The target is DUF402 domain-containing protein, from unclassified Bacillota; the sequence shown may be one domain of it.

Target sequence: MNAIRLMGFKADGQAHRLWQRLYLGEEDDEKYVFFSLYPSITETNGRRWSNSEPTIYYCSKKHFYNIIVMFRDMGSIAYYVNIATPTMPLEKENEYGFIDLDLDVKLTEDKKIKILDQDEFEKNGEKYNYSEKLKKVSQDSVKVICEMIKENHPYFSDDYNRNKLNKYMESYRNVLGNKNI

Starting binder, a 68-residue minibinder: MSRRELRRRAEKLREKIRAAIRKFLENFDDDDDDTLAALFKLLSLLSLPFRLVYHLRRSDRFRRRRRR

The predicted pose of the binder on its target:
């Protein structure tokens, strides 16, 4: 299994965030699903930090969002959604990227929905002259995410995601075990 | 290559990136069949400065941080 790098860019053209130590769990026509036991994150200012919390990344190939599932130490799960362009492979092998469109949706461990950075979205929409269609798809995607959460879509189901993480971790261990035997 | 020439090339690349991303954002149309191809080309261009900065920069130690 080769490690994956996921790159999130902002409208000013800067790499806002780099996720490293991700692995491909599954892929179909609709999405990449990455996972990590110990993601390494690099921010625009060059700061790097590691998170010891396991994570799953549902990176849509078609929709204007990606969903990050964060497994907290005490077994609770929090969800962070970037409103962003579809995720695409980059020219360099094992690299994937998207453009962050400012808006974020958080579903906390206690199941409260928080919509973040609407002021940044409005400011950047004026500064960078976002097309009306880009503004509409971004705002509609927030609504879609909120509906998915309220309907208990599998991507926002704690049990579904616990089972997914366990399955990916078992596959990962089996690959490493086979190489060492 | 001199440090001044590297800075000059880096600034030209940044200008190209700013123009490319602005054009994409201003003209975005999800009904346009070429939008995904344009996104791919743009993302490939955007990734170049980050890889260069990442490889050149080395002083920072790992820091633990939680996002808001």
């Amino acid at each position: 299994m080769n490690a994956i790098r996921l790159m999130g860019f902002k409208a000013d053209g800067q790499a806002h965030r780099l996720w490293q130590r991700l692995y491909l769990g599954e892929e179909d026509d609709e999405k990449y699903v990455f996972f990590s036991l110990y993601p390494s994150i690099t921010e625009t200012n060059g700061r790097r930090w590691s998170n010891s919390e396991p994570t799953i990344y549902y990176c849509s190939k078609k929709h204007f969002y990606n969903i990050i599932v964060m497994f907290r130490d005490m077994g609770s799960i929090a969800y962070y959604v970037n409103i962003a362009t579809p995720t695409m492979p980059l020219e360099k092998e094992n690299e994937y990227g998207f453009i962050d469109l400012d808006l974020d949706v958080k579903l906390t461990e206690d199941k409260k929905i928080k919509i973040l950075d609407q002021d940044e979205f409005e400011k950047n929409g004026e500064k960078y002259n976002y097309s009306e269609k880009l503004k509409k798809v971004s705002q509609d995607s927030v609504k879609v995410i909120c509906e998915m959460i309220k309907e208990n879509h599998p991507y926002f189901s704690d049990d579904y995601n616990r089972n997914k993480l366990n399955k990916y971790m078992e596959s990962y261990r089996n690959v490493l075990g086979n190489k060492n035997i | 290559m001199s440090r001044r020439e590297l800075r000059r090339r880096a600034e030209k690349l940044r200008e190209k990136i700013r123009a490319a991303i602005r054009k994409f954002l201003e003209n975005f149309d999800d009904d346009d069949d070429d939008t995904l191809a344009a996104l791919f080309k743009l993302l490939s261009l955007l990734s170049l400065p980050f890889r260069l900065v990442y490889h050149l920069r080395r002083s920072d130690r790992f820091r633990r941080r939680r996002r808001r």

Every structure and every binding outcome described here comes from computation, not from measurement.

Q: Binder Leu25, on helix 1, packs on the target's Ala11, Tyr130 and Leu134, and its backbone pairs with that of Ser131. Binder Leu42, on helix 2, packs on target Ile99. Claim: the L25I/L42Y variant and the working design are predicted to bind the target about equally. True or false?

A: False; the variant is predicted to bind far worse, so the starting sequence remains the working design. The model finds no trustworthy placement for either new side chain, which leaves no contacts to explain the loss and no way to divide the blame.

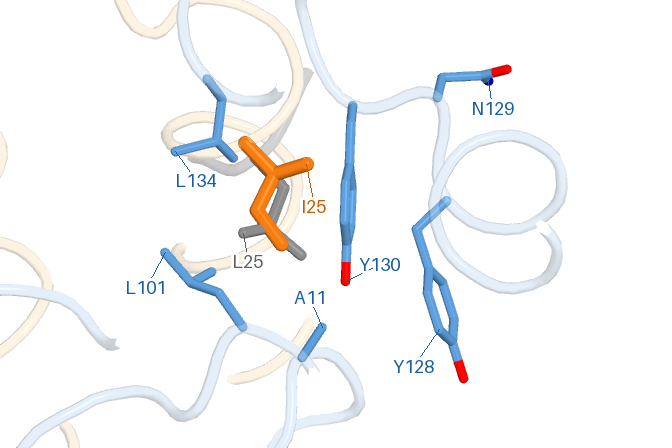
L25I, with the old side chain in gray, the new one in orange and target residues in blue, among them Ala11, Tyr130 and Leu134. In every panel, a dashed line is a polar contact in that particular model; the description keeps to bonds found in a majority of the models.

Q: Binder Ile17, on helix 1, packs on target Gly13. Binder Arg64, in the C-terminal tail, only grazes target Ser50. Predict the outcome of I17F/R64K on complex formation with the target.

A: Complex formation is predicted to be strongly disfavoured, and the working design stands. Neither Phe17 nor Lys64 holds a lasting contact. Binder Arg14 picks up target Gly13 and Gln14, but binder Leu46 loses Ile99. Perhaps the larger Phe fits poorly where Ile sat, though the pair doesn't isolate it.

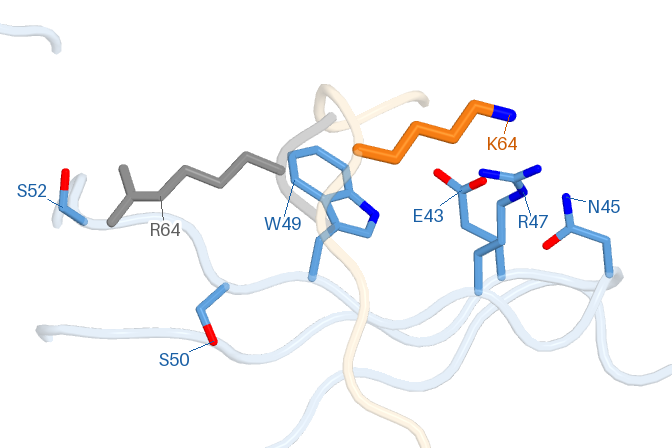
R64K, with target residues including Glu43, Arg47, Trp49 and Ser50.

Q: In the binder's tail, Phe62 packs on target Arg48, while Arg65 lies near target Arg47, positive beside positive. With F62A/R65A, is predicted binding to the target tightened or loosened?

A: Seemingly neither; the prediction is about level, and the working design is kept. Both alanines are free of the target, and binder Arg51 loses its salt bridge with target Glu95. One likely reading is that the tail adds little here, since a contact and a like-charge pairing vanish together without much effect.

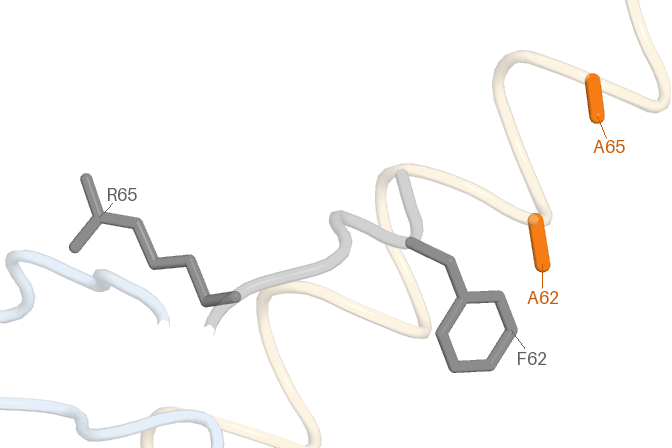
F62A and R65A, with the old binder laid onto the new pose and no target residue close enough to be drawn.

Q: Binder Asp33, in the loop between the helices, touches nothing on the target. Binder Phe50, on helix 2, packs on target Met7, Ala15 and Leu18. Claim: the D33P/F50Y variant and the working design are predicted to bind the target about equally. True or false?

A: False; the variant is predicted to bind better, and it becomes the working design with both edits. Tyr50 keeps Met7 and Ala15, trades Leu18 for Phe9, and its side chain hydrogen-bonds to the backbone of Ala15. That added polar contact may help, but Pro33, which still touches nothing, could also contribute.

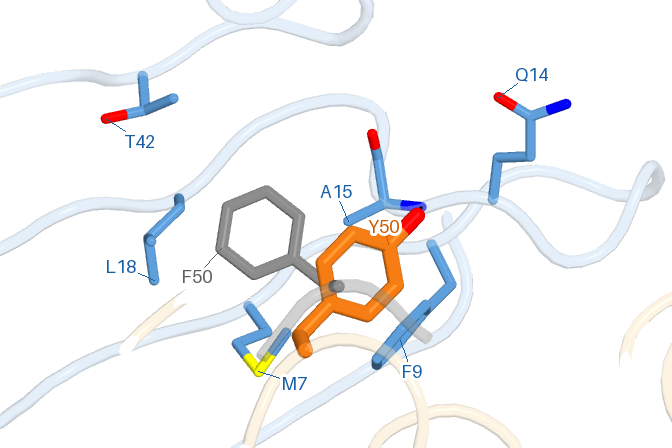
F50Y, with target residues including Met7, Phe9, Ala15 and Leu18.

Q: Binder Leu36 and Phe40, both on helix 2, pack on target Met88. Predict the outcome of L36I/F40M on complex formation with the target.

A: Complex formation is predicted to be disfavoured, so the design with Pro33 and Tyr50 stays in place. Ile36 and Met40 both still pack on Met88. The visible change is at binder Tyr50, which gains Leu18 but loses Phe9 and its side chain's hydrogen bond to Ala15. Losing that bond may account for part of the drop.

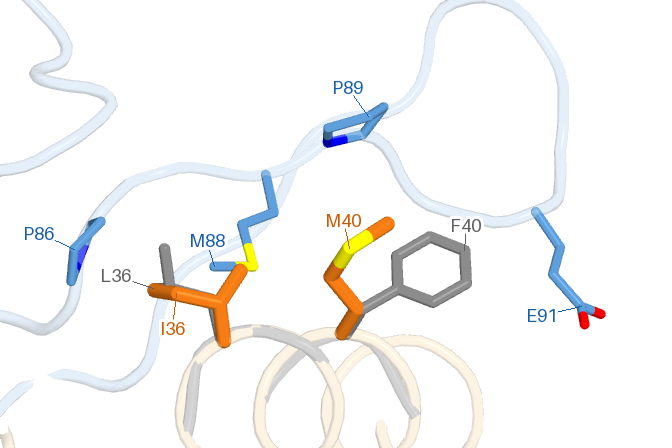
L36I and F40M, with target residues Pro86, Met88, Pro89 and Glu91.

Q: Binder Leu25 still packs on target Ala11, Tyr130 and Leu134 and pairs backbone to backbone with Ser131. Its helix 1 neighbour Glu26 packs on target Asn129. With L25G/E26I, is predicted binding to the target tightened or loosened?

A: Loosened by a wide margin, by the look of it, and the working design is unchanged. Neither new residue can be placed with any confidence. Glycine has no side chain with which to cover the greasy patch Leu25 occupied, a plausible reason, although E26I may share in the loss.

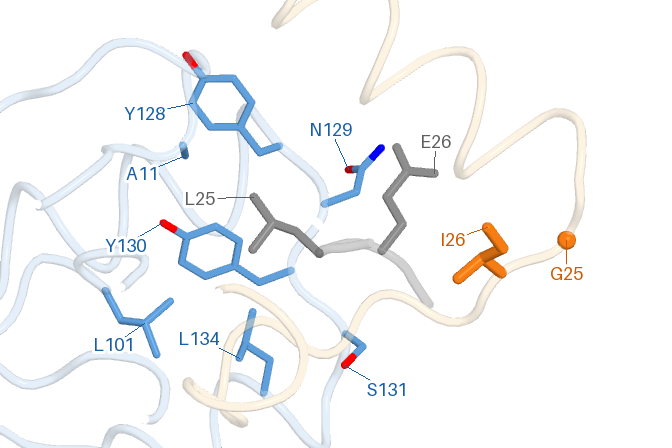
L25G and E26I, with the variant laid onto the earlier design's pose and target residues including Ala11, Asn129, Tyr130 and Leu134.

Q: On helix 2, binder Phe40 packs on target Met88 and binder Ser44 on target Glu91. Claim: the F40K/S44N variant and the working design are predicted to bind the target about equally. True or false?

A: False; the variant is predicted to bind better. The working design now carries D33P, F50Y, F40K and S44N. The binder shifts somewhat, and Leu36 lets go of Met88. Lys40 still packs on Met88, while Asn44 reaches Leu90 as well as Glu91 and its side chain hydrogen-bonds to the backbone of Glu91. That bond is a likely gain, but the edits came together.

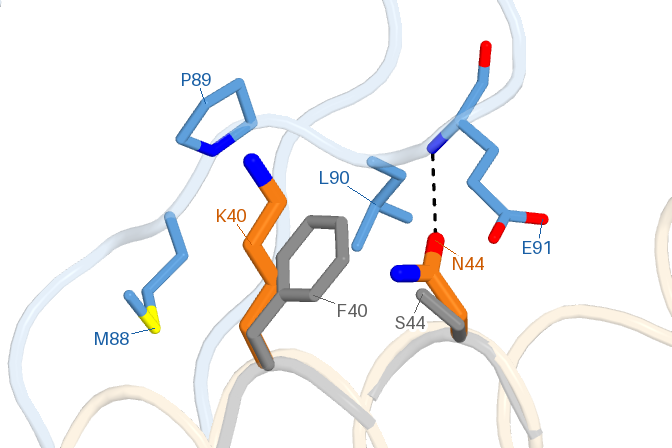
F40K and S44N, with target residues Met88, Pro89, Leu90 and Glu91.

Q: Binder Phe28, in the loop after helix 1, packs on target Phe64, Lys133, Leu134 and Val137, and its backbone hydrogen-bonds to Ser131. Binder Leu46, on helix 2, packs on target Phe9, Gly13 and Ile99. Predict the outcome of F28Y/L46S on complex formation with the target.

A: Complex formation is predicted to be strongly disfavoured, and the working design holds. Tyr28 loses only Val137. Ser46 keeps Phe9 alone, and binder Ile21 and Phe24 also come away from Ile99. Small, polar serine probably fills this greasy spot poorly, though F28Y may add to the damage.

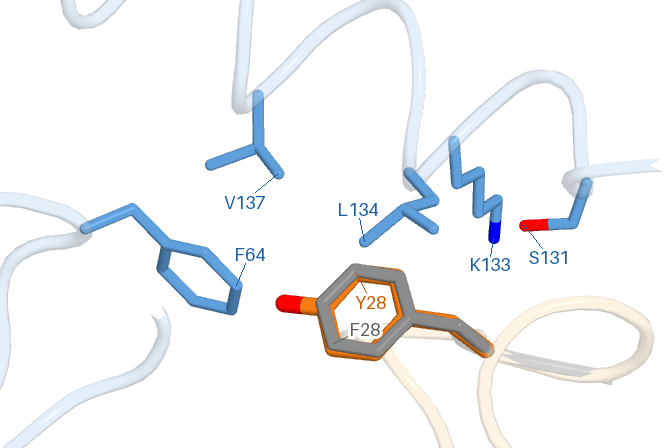
F28Y, with target residues Phe64, Ser131, Lys133, Leu134 and Val137.

Q: F28Y now comes with a different partner, at binder Leu25. The two old residues have the same contacts as before: Leu25 with target Ala11, Tyr130, Leu134 and the backbone of Ser131, and Phe28 with its pocket around Phe64 and Leu134. With L25Y/F28Y, is predicted binding to the target tightened or loosened?

A: Loosened, by the look of it; the working design stays. Tyr28 keeps every contact of Phe28. Tyr25 even gains some, packing on Ile99 and Tyr128 and hydrogen-bonding through its side chain to the backbone of Ala11. Meanwhile binder Ile17 and Ile21 lose Gly13, and Ile21 loses Ala11. The extra bulk at 25 may cost its neighbours their packing.

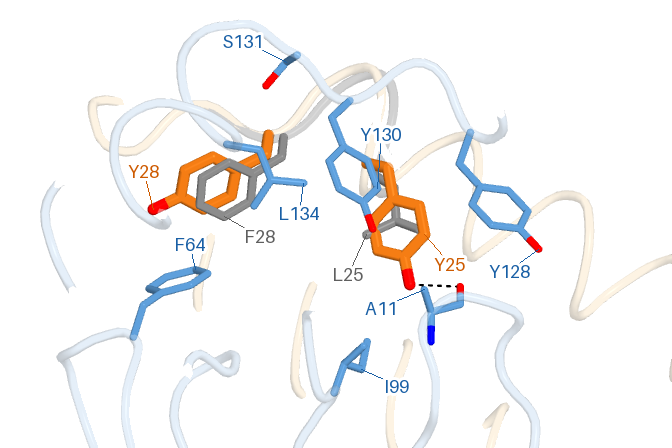
L25Y and F28Y, with target residues including Ala11, Phe64, Tyr128, Tyr130 and Leu134.

Q: Binder Leu25 is edited to Ile once more, now beside an edit at Arg65, a tail residue with no lasting target contact. Leu25 packs on target Ala11, Tyr130 and Leu134. Claim: the L25I/R65H variant and the working design are predicted to bind the target about equally. True or false?

A: False; the variant is predicted to bind worse, and the working design is retained. The binder shifts, yet Ile25 keeps all of Leu25's contacts, including the backbone pairing with Ser131, and His65 touches nothing steadily. The contacts don't explain this result.

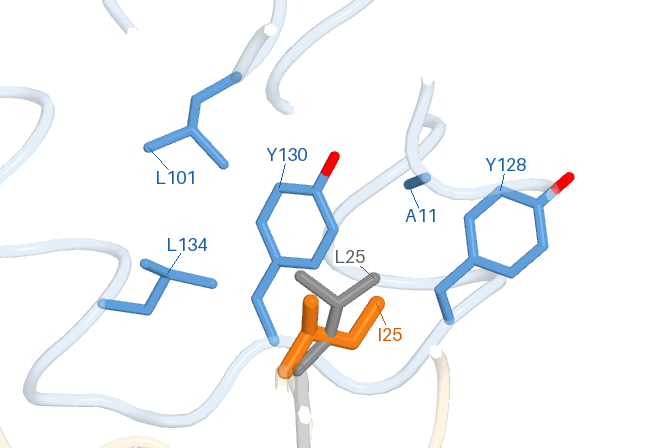
L25I, with target residues Ala11, Leu101, Tyr128, Tyr130 and Leu134.

Q: On helix 1, binder Arg18 just reaches target Asp12, and binder Glu26 packs on target Asn129. Predict the outcome of R18P/E26D on complex formation with the target.

A: Complex formation is predicted to be disfavoured, leaving the working design as it was. Asp26 keeps Asn129 and adds a hydrogen bond to it, and binder Arg22 gains Tyr128, while Pro18 touches nothing steadily. Proline tends to disrupt a helix when placed within one, which may outweigh those gains.

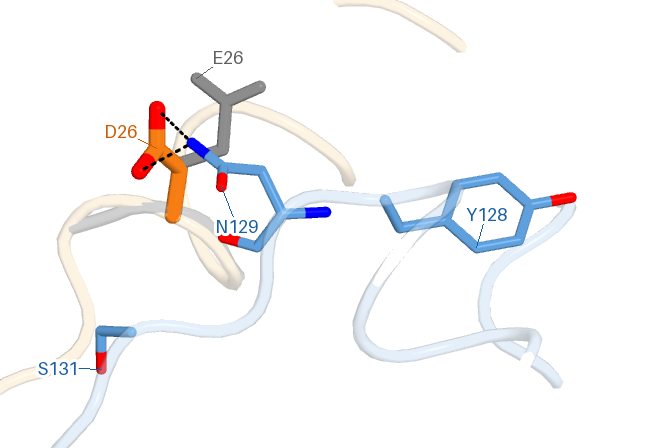
E26D, with target residues Tyr128, Asn129 and Ser131.

Q: Binder Tyr50 packs on target Phe9 and Ala15, its side chain hydrogen-bonds to the backbone of Ala15, and its own backbone hydrogen-bonds to Arg5. Binder Glu26 packs on target Asn129. With E26V/Y50W, is predicted binding to the target tightened or loosened?

A: Loosened, by the look of it, so Tyr50 and Glu26 remain in the working design. Val26 still packs on Asn129. Trp50 packs on Met7 and Leu18 instead, without either hydrogen bond, and the binder shifts. Losing Tyr50's polar contacts is a plausible cause, not an isolated one.

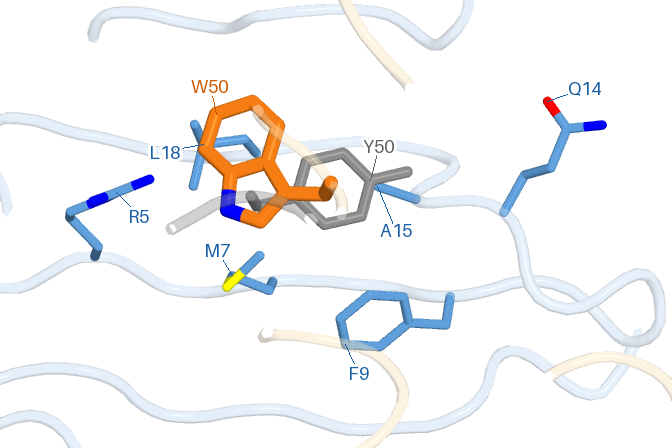
Y50W, with target residues including Arg5, Met7, Phe9, Ala15 and Leu18.

Q: Binder Asp31, in the loop between the helices, forms a salt bridge with target Lys133. Binder Glu26 packs on target Asn129. Claim: the E26Q/D31G variant and the working design are predicted to bind the target about equally. True or false?

A: True, about equally, by prediction; the edits are not carried forward. Gln26 still packs on Asn129, while Gly31 has no steady contact. Binder Asp29 also pairs with Lys133, which may be why losing the charge at 31 is tolerated.

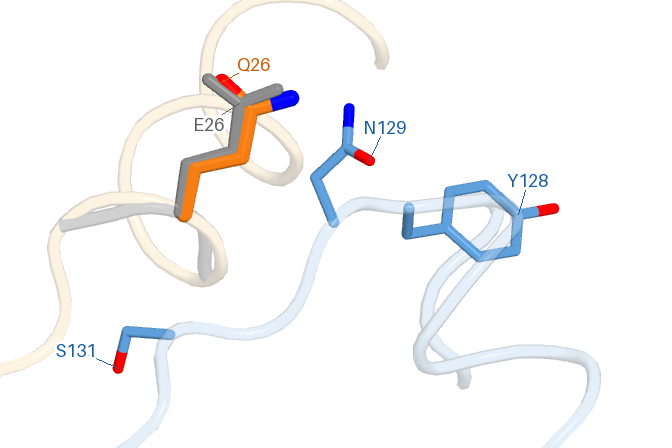
E26Q, with target residues Tyr128, Asn129 and Ser131.

Q: Binder Asp29, in the same loop, packs on target Lys133 and forms a salt bridge with it. Binder Leu46, on helix 2, packs on target Phe9, Gly13 and Ile99. Predict the outcome of D29W/L46M on complex formation with the target.

A: Complex formation is predicted to be strongly disfavoured, and the working design stands. Met46 keeps all three of Leu46's contacts, but Trp29 has none that last. The binder shifts, and Tyr50 loses Phe9 and its side chain's bond to Ala15. Giving up a negative charge beside Lys133 probably hurts, though L46M isn't cleared.

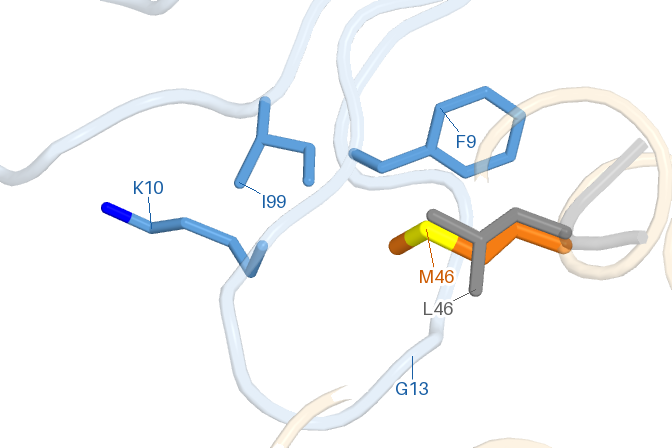
L46M, with target residues Phe9, Lys10, Gly13 and Ile99.

Q: L46M appears again, this time with an edit at binder Leu25, the helix 1 residue on target Ala11, Tyr130 and Leu134. Leu46 still packs on target Phe9, Gly13 and Ile99. With L25D/L46M, is predicted binding to the target tightened or loosened?

A: Loosened a great deal, by the look of it; the working design is kept. Met46 again holds its predecessor's contacts. Asp25 hydrogen-bonds to Ser131 and packs on Tyr130, but loses Ala11 and Leu134, and binder Ile21 loses Gly13 and Ile99. A charged side chain is likely a poor substitute on a greasy surface.

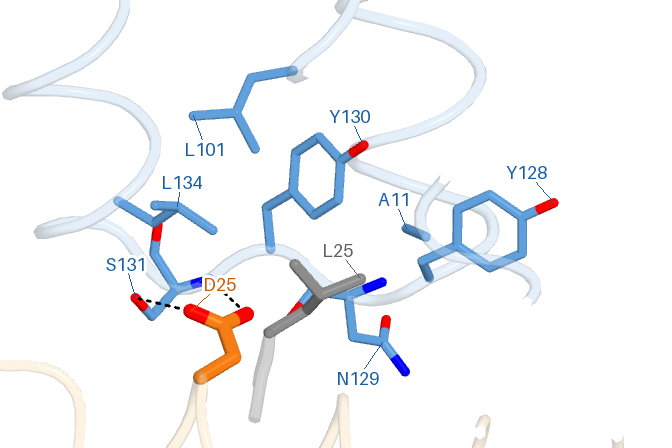
L25D, with target residues including Ala11, Tyr130, Ser131 and Leu134.

Q: Binder Leu43, on helix 2, packs on target Phe9, Met88, Gly97 and Phe98. Binder Arg63, in the tail, has no steady contact. Claim: the L43A/R63K variant and the working design are predicted to bind the target about equally. True or false?

A: False; the variant is predicted to bind far worse, and Leu43 stays in the working design. Ala43 keeps only Met88, Lys63 touches nothing steadily, and binder Phe24 and Leu39 lose Ile99 as the binder shifts. The small alanine probably leaves space that leucine had filled.

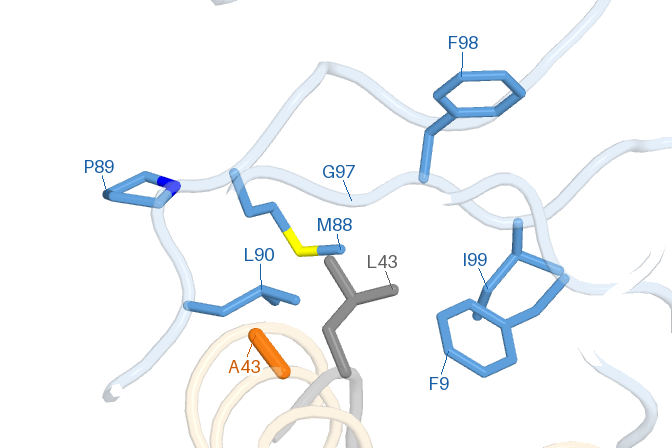
L43A, with target residues including Phe9, Met88, Gly97 and Phe98.

Q: On helix 2, binder Leu36 makes only slight contact with target Pro86 and Met88, while binder Leu46 packs on target Phe9, Gly13 and Ile99. Predict the outcome of L36Y/L46S on complex formation with the target.

A: Complex formation is predicted to be disfavoured, and the working design is unchanged. Tyr36 packs on Met88, but Ser46 keeps only Phe9. Binder Ile17 and Ile21 lose Gly13, and Tyr50's side chain loses its bond to Ala15. As with the earlier L46S pair, lost greasy packing at 46 is a likely factor.

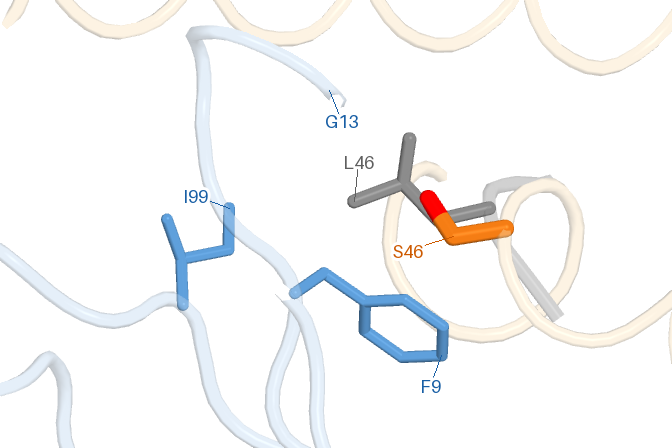
L46S, with target residues Phe9, Gly13 and Ile99.

Q: Binder Phe28 packs on target Phe64, Lys133, Leu134 and Val137. Binder Leu39, on helix 2, packs on target Thr85, Met88 and Ile99. With F28N/L39N, is predicted binding to the target tightened or loosened?

A: Loosened severely, by the look of it; the working design stays as it was. Neither asparagine can be placed reliably. Polar side chains probably suit these two largely greasy sites badly, but the pair doesn't show which loss matters more.

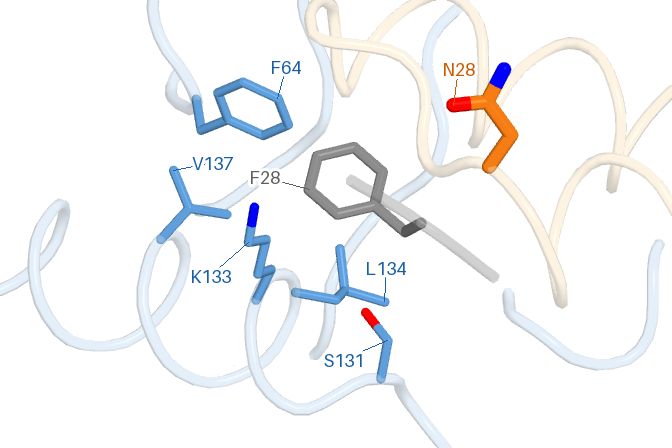
F28N, with the variant laid onto the earlier design's pose and target residues Phe64, Ser131, Lys133, Leu134 and Val137.

Q: Which design comes out best overall?

A: The one carrying D33P, F50Y, F40K and S44N, predicted to bind far better than the starting design.

Final binder: MSRRELRRRAEKLREKIRAAIRKFLENFDDDDPDTLAALKKLLNLLSLPYRLVYHLRRSDRFRRRRRR

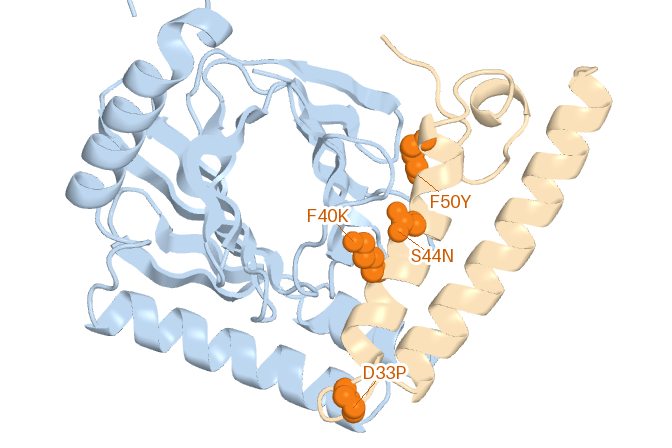
The whole final complex, with the target in pale blue, the binder in pale orange and the side chains that differ from the start as orange spheres.

Q: What does this target want from a binder?

A: The predictions favor greasy side chains of the right size along both helices. Leu25 is the most tested: Ile, Gly, Tyr and Asp all appear only in losing pairs, even where Ile keeps the same contacts. Leu43 and Leu46 cover Phe9 and its surroundings; Ala at 43 and Ser at 46 lose contacts, while Met at 46 keeps them but appears only in losing pairs. Phe28 is best left aromatic and unaltered, since Tyr and Asn both fall in losing pairs.

Polar groups seem to help at the edges. Tyr50 and Asn44 each reach the target's backbone, at Ala15 and Glu91, and both arrived in winning pairs, so Pro33 and Lys40 may deserve some credit. Asp29 suits Lys133, whereas Asp31 looks dispensable, at least alongside E26Q. At 26, Gln is tolerated in that same pair.

What to avoid, on these predictions, is polar or undersized residues on the greasy patches, and probably proline inside helix 1. The tail looks forgiving, as Phe62 and Arg65 can both become Ala with little predicted change. Because every variant paired two edits, each of these lessons is a lead to test one edit at a time.